# Fitting a nanobody to the ribonuclease P protein

A tyrosine lies on a β-strand of this target, offering its ring to a binder alongside a phenylalanine, two valines and the hydrophobic side chains of a nearby helix. Lysines and a glutamate border this patch. The target is the protein component of ribonuclease P from a bacterium of the Terrabacteria group, and the binder is a nanobody.

Target sequence: MNKQYRVKRNEDIEAILKKKDSYSNKYFVVYKKENHEANNFRYAISVGKKIGNAVIRNKVKRQLRSAIDSILLPTSKMDVFVVAKKSILDISYAEMVKQLIYMFNKLNIENKGAKL

Starting nanobody: QVQLQESGGGLVQPGGSLRLSCAASGLTFSDKSMGWFRQAPGKEREFVAMISRSGGSTDYADSVKGRFTISRDNGKNTVYLQMDSLKPEDTAVYYCAAGYGNGEFADYEIFYSSWGQGTQVTVSS

Numbering runs sequentially along each chain, without an antibody numbering scheme. All structures and effects here are computational: each verdict comes from how a predicted interface scores, with no experiment behind it.

The tyrosine is the target's Tyr31, and the nanobody reaches the patch around it with CDR3. Outside that loop, the nanobody's Lys32 forms a salt bridge with target Glu14, and its framework Glu44 forms another with target Lys49. Each mutant is built on the current lead, initially the starting nanobody, and compared with it.

## R53V/S113N

What do valine in CDR2 and asparagine in CDR3 do together? The mutant ranks lower. Nanobody Arg53 sits near the like charge of target Lys20, while Ser113 packs against and hydrogen-bonds to target Glu14. Valine should remove that repulsion, yet the mutant has no reliable pose. Asparagine may be too large beside Glu14, though the two effects cannot be separated.

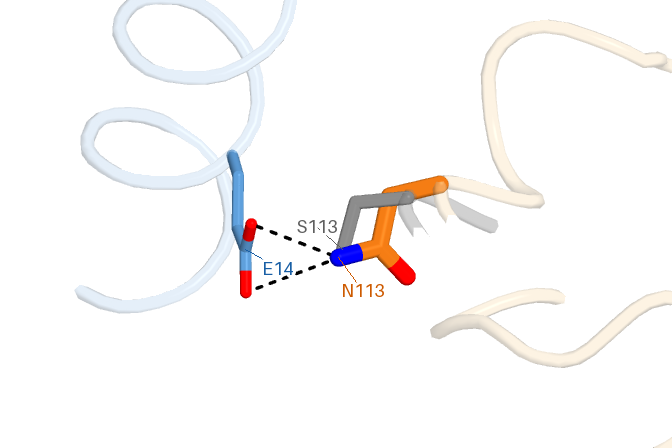
S113N beside target Glu14, with the old side chain in gray, the new one in orange and target residues in blue. Throughout, dashed lines are the polar contacts of just the one model drawn; the text goes by what most predictions agree on, which may be fewer bonds.

## Y100S/D107E

How does CDR3 fare with one side chain shortened and another lengthened? Predicted binding is far weaker. Nanobody Tyr100 lies across target Glu14, Leu17, Lys18 and Lys20, and Asp107 forms a salt bridge with target Lys50. No dependable pose remains. Serine cannot cover what a ring covers, and glutamate extends the charge's reach, so either could be responsible.

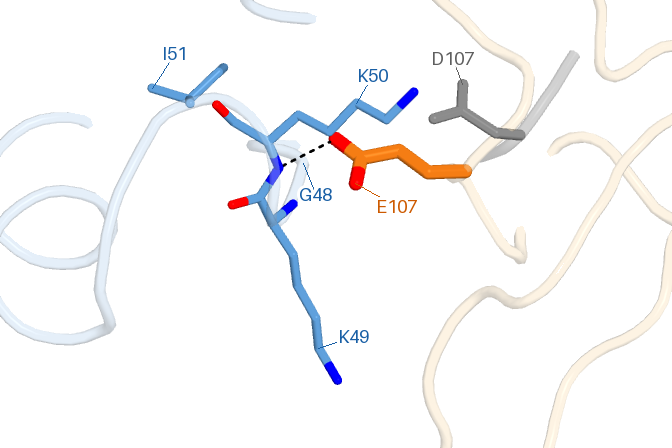
D107E with target Gly48, Lys49, Lys50 and Ile51.

## R53K/F105W

What follows from exchanging one base for another and enlarging a ring? This mutant is far inferior by the score, and its placement is uncertain. Lysine retains the positive charge that Arg53 holds near target Lys20. Nanobody Phe105 rests on target Val29, Val83 and Lys85, where tryptophan may be too bulky, although it is not tested alone.

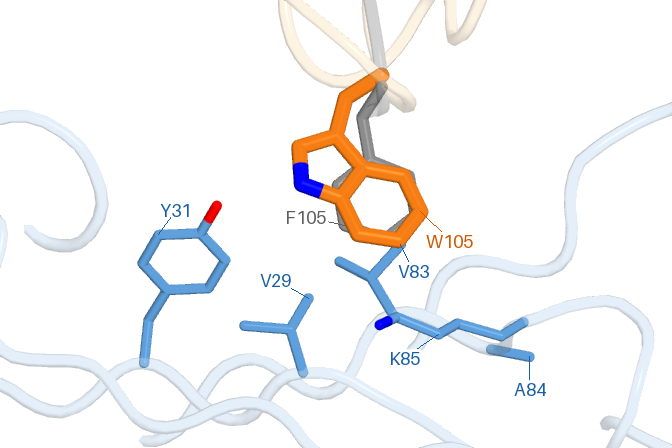
F105W with target Val29, Tyr31, Val83, Ala84 and Lys85.

## F105N/I110L

What if a CDR3 ring becomes an amide and an isoleucine becomes its isomer? The design ranks far lower, without a trustworthy pose. Asparagine is a poor chemical match for the target valines under Phe105. Leucine also moves the branch point of nanobody Ile110, which packs against target Ile13 and Phe81. Both changes could loosen hydrophobic packing.

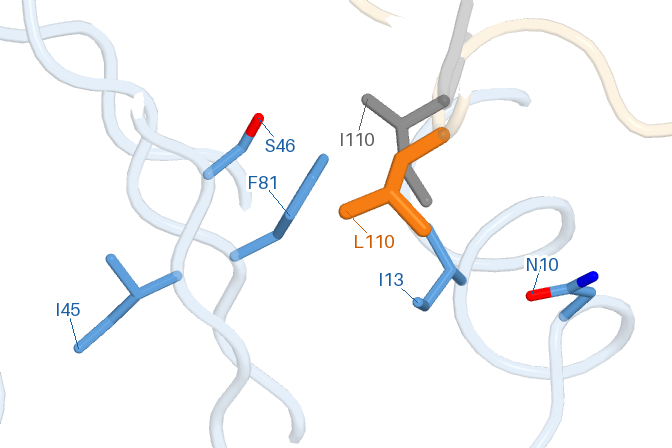
I110L with target Asn10, Ile13, Ile45, Ser46 and Phe81.

## I110F

How does an aromatic ring do at nanobody position 110? Modelled binding weakens sharply, and the complex is no longer predicted with confidence. Phenylalanine is hydrophobic like the isoleucine it replaces, so the spot against target Ile13 and Phe81 probably demands a particular size and shape.

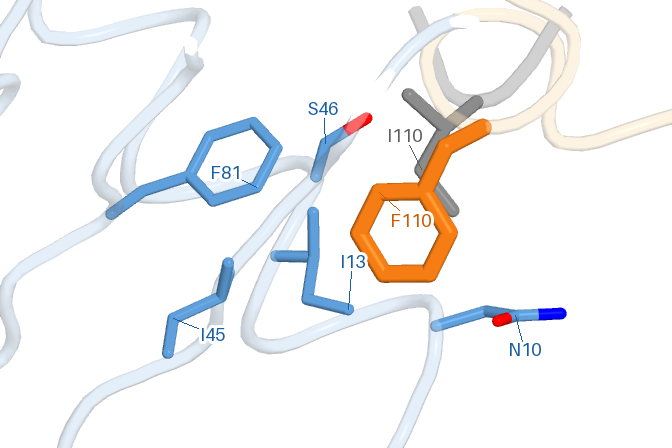
I110F with target Asn10, Ile13, Ile45, Ser46 and Phe81.

## D31S/F111L

What comes of serine in CDR1 and leucine in CDR3? By the score, the pair is much inferior. Nanobody Asp31 has no steady contact in the current lead, whereas Phe111 sits among target Leu17, Tyr31, Phe81 and Val83. The mutant settles into no clear pose. Leucine may underfill that hollow, but losing the aspartate could also contribute.

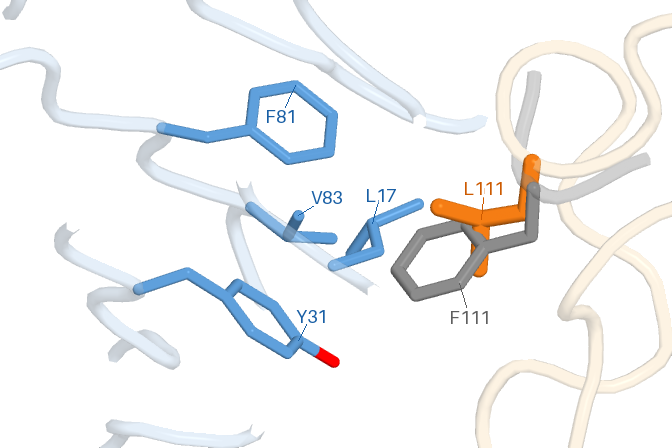
F111L with target Leu17, Tyr31, Phe81 and Val83.

## R53L/S54R

What happens when the arginine in CDR2 moves along by one place? The ranking is essentially unchanged, and the current lead stays. Leucine removes the like-charge approach to target Lys20, but neither new residue makes steady contact, nor does the original Ser54. This part of the nanobody seems peripheral.

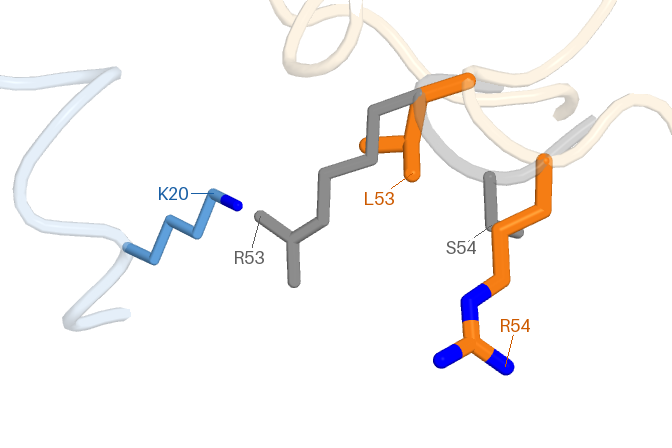
R53L/S54R with target Lys20.

## E104W

How does tryptophan compare with glutamate at CDR3 position 104? It ranks far lower. Nanobody Glu104 both packs against target Lys85 and forms a salt bridge with it, while the mutant cannot be placed reliably. Lost charge pairing, added bulk or both probably explain the drop.

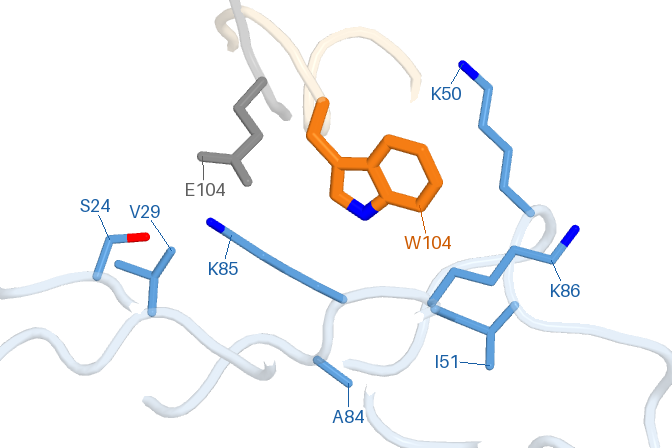
E104W with target Ser24, Val29, Lys50, Ile51, Ala84, Lys85 and Lys86.

## D31A

What is the effect of alanine at position 31 of CDR1? Predicted binding is weaker. Neither residue touches the target steadily, and nanobody Tyr108 even gains packing on target Ser46, so the contacts do not explain the result. The aspartate may offer a longer-range attraction to this lysine-rich surface.

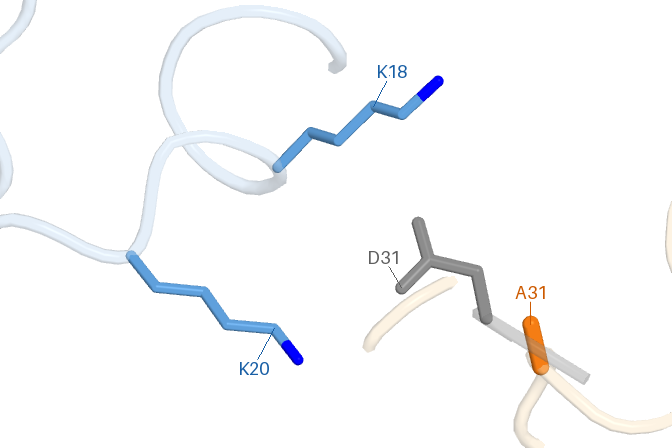
D31A with target Lys18 and Lys20.

## F105Y

What does one added hydroxyl do to nanobody Phe105? The mutant is inferior by a wide margin and lacks a credible pose. Phenylalanine meets target Val29, Val83 and Lys85 with a wholly nonpolar ring. A hydroxyl there may crowd the site or be buried without a partner.

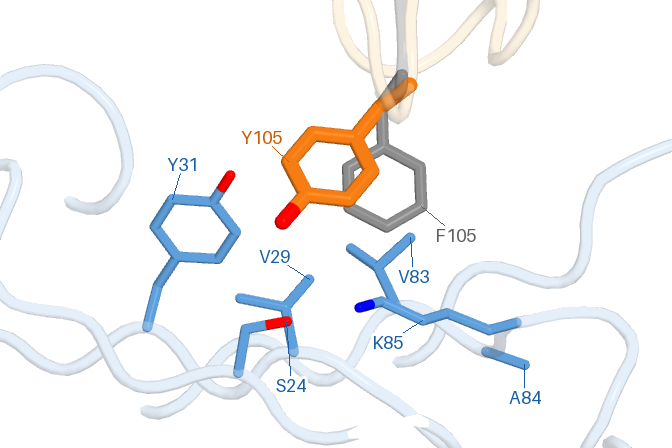
F105Y with target Ser24, Val29, Tyr31, Val83, Ala84 and Lys85.

## S113R

How does arginine perform at CDR3 position 113? It ranks lower than serine. Nanobody Ser113 hydrogen-bonds to target Glu14, and arginine could in principle form a salt bridge there, but no firm pose emerges. Together with the earlier asparagine mutant, this suggests limited room.

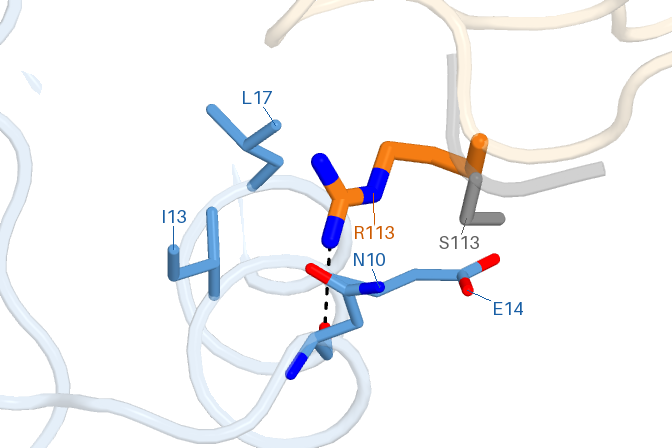
S113R with target Asn10, Ile13, Glu14 and Leu17.

## Y108V

What results from valine at CDR3 position 108? Computed binding is much weaker, and the pose becomes doubtful. Nanobody Tyr108 packs on target Gly48 and Val83 and hydrogen-bonds to the backbone of Ala84. Valine's side chain cannot hydrogen-bond, and its branching close to the backbone may also strain the loop.

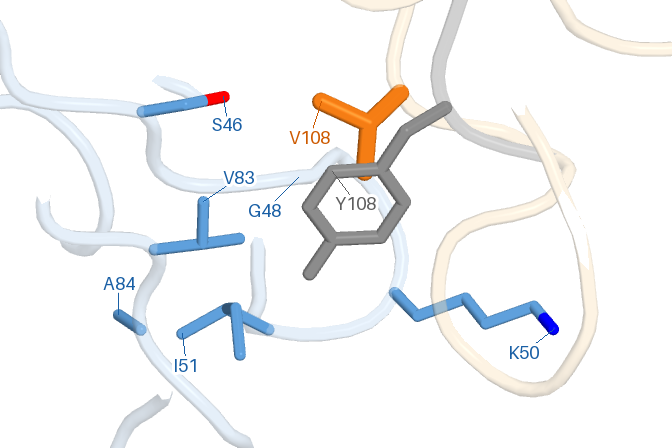
Y108V with target Ser46, Gly48, Lys50, Ile51, Val83 and Ala84.

## G103K/S113G

What if CDR3 loses one glycine and gains another? The mutant is superior by the score and becomes the current lead, carrying both mutations forward. Nanobody position 103 has no steady contact before or after. Gly113 gives up serine's hydrogen bond and only grazes target Glu14. These contacts do not explain the gain; the loop's shape may change, and neither mutation can take the credit alone.

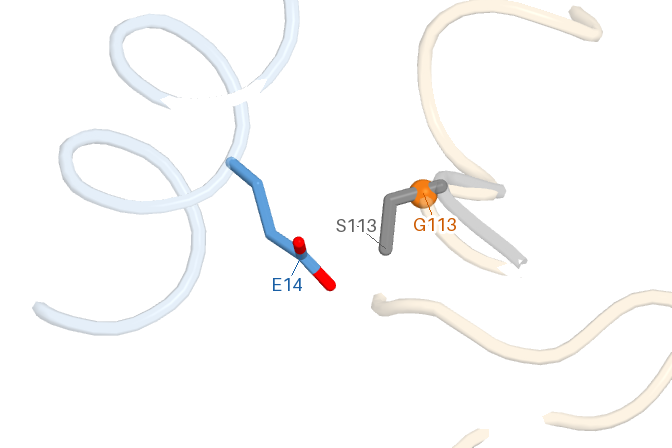
S113G with target Glu14.

## F111V/G113S

How does valine at 111 combine with a return to serine at 113? The combination ranks far lower and has no convincing pose. Serine replaces a glycine that scarcely reaches target Glu14, but it is compatible with a stable pose in the starting nanobody. The likelier cause is that valine cannot fill Phe111's place among target Leu17, Tyr31, Phe81 and Val83.

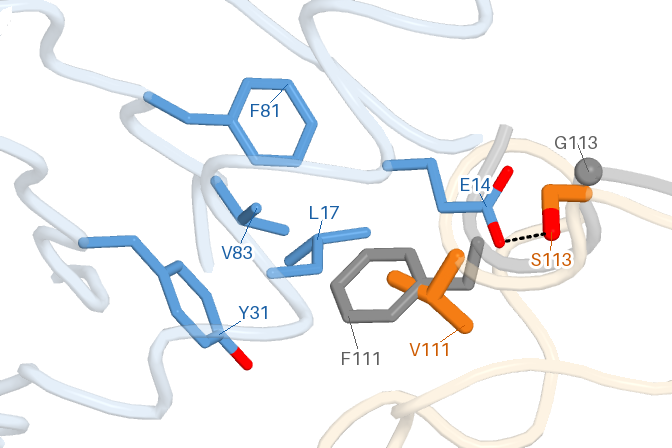
F111V/G113S with target Glu14, Leu17, Tyr31, Phe81 and Val83.

## Y108L/F111I

What happens when two CDR3 rings turn aliphatic? Predicted binding falls steeply, leaving the arrangement unresolved. In the current lead, Tyr108 packs on target Ser46, Gly48 and Val83 and hydrogen-bonds to the backbone at Gly48 and Ala84. Leucine offers no polar group, and isoleucine is smaller than Phe111 in the hollow by target Tyr31. Either loss might suffice.

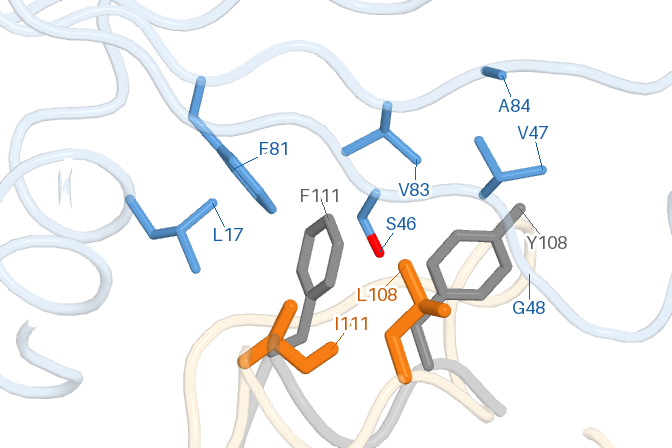
Y108L/F111I with target Leu17, Ser46, Val47, Gly48, Phe81, Val83 and Ala84.

## Y108N

How does asparagine fare at nanobody position 108? It ranks higher, and this mutant takes over as the current lead. Tyrosine's packing and backbone hydrogen bonds give way to a hydrogen bond with target Ser46. Since valine does poorly here, a well-placed polar group appears to matter more than size.

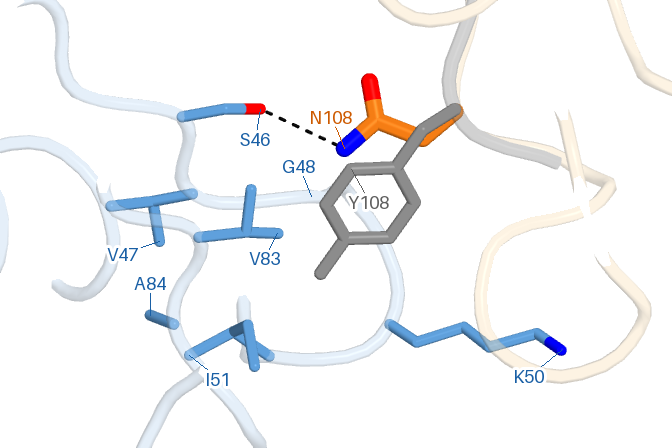
Y108N with target Ser46, Val47, Gly48, Lys50, Ile51, Val83 and Ala84.

## Y100M

What changes with methionine at CDR3 position 100? Expected binding is far weaker. Methionine keeps the packing on target Leu17 and Lys18 but loses tyrosine's contact with Glu14 and Lys20. Nanobody Asp31 also loses the salt bridge that it makes with target Lys20 in the current lead. The broad ring may help hold that lysine in position.

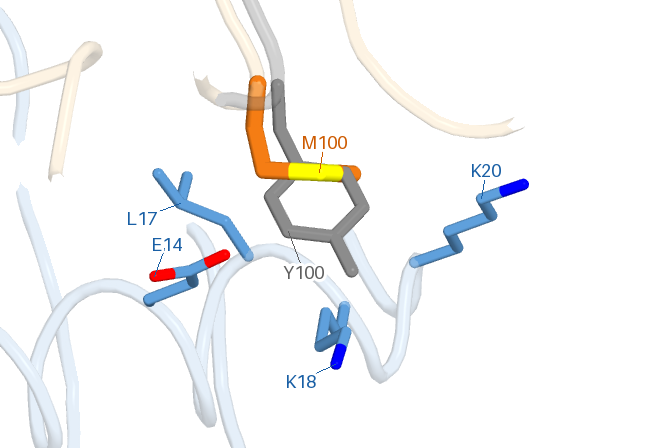
Y100M with target Glu14, Leu17, Lys18 and Lys20.

## N108K/I110V

What do lysine at 108 and valine at 110 do to CDR3? The mutant is greatly inferior by the score, with no secure pose. Lysine replaces the amide that hydrogen-bonds to target Ser46 and adds positive charge to an interface with a basic target. Valine shortens the side chain that meets target Ile13 and Phe81. Their shares of the loss are unknown.

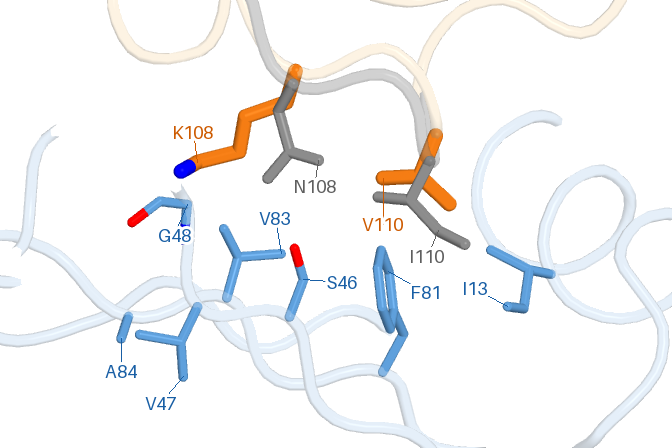
N108K/I110V with target Ile13, Ser46, Val47, Gly48, Phe81, Val83 and Ala84.

## The resulting design

The best design overall is G103K/Y108N/S113G. It ranks far higher than the starting nanobody, although its predicted interface is only moderately confident.

Final nanobody: QVQLQESGGGLVQPGGSLRLSCAASGLTFSDKSMGWFRQAPGKEREFVAMISRSGGSTDYADSVKGRFTISRDNGKNTVYLQMDSLKPEDTAVYYCAAGYGNKEFADNEIFYGSWGQGTQVTVSS

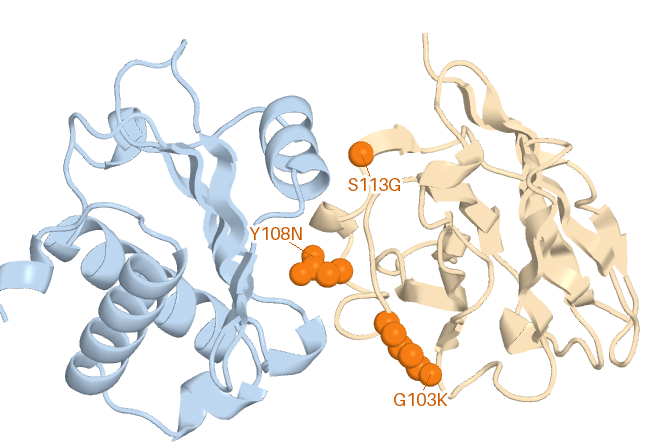
The whole final complex, with the target in pale blue, the nanobody in pale orange and the side chains that differ from the start as orange spheres.

## What this target wants from a binder

The predictions favor closely fitted hydrophobic side chains in the middle of the site: nanobody Phe111 by target Tyr31, Phe105 on the target valines, and Ile110 against target Ile13 and Phe81. Even a hydroxyl at 105 or a ring at 110 is costly. Smaller residues at 111 also accompany large losses, though always alongside another mutation. Nanobody position 100 favors a broad ring spanning target Glu14 to Lys20.

Around the rim, the models favor complementary charges. Nanobody Asp31, Glu44 and Glu104 pair with target Lys20, Lys49 and Lys85, respectively, and nanobody Lys32 pairs with target Glu14. In the final model, nanobody Asp107 packs on target Lys50, and Arg45 makes a backbone hydrogen bond with target Lys49.

Nanobody position 108 scores best with a small amide facing target Ser46. Position 113 appears to prefer a small residue, with glycine doing well in the company of Lys103. The predictions argue against removing the acids at 31 and 104, placing an aliphatic residue at 108, adding bulk at 113 or resizing the central hydrophobic side chains.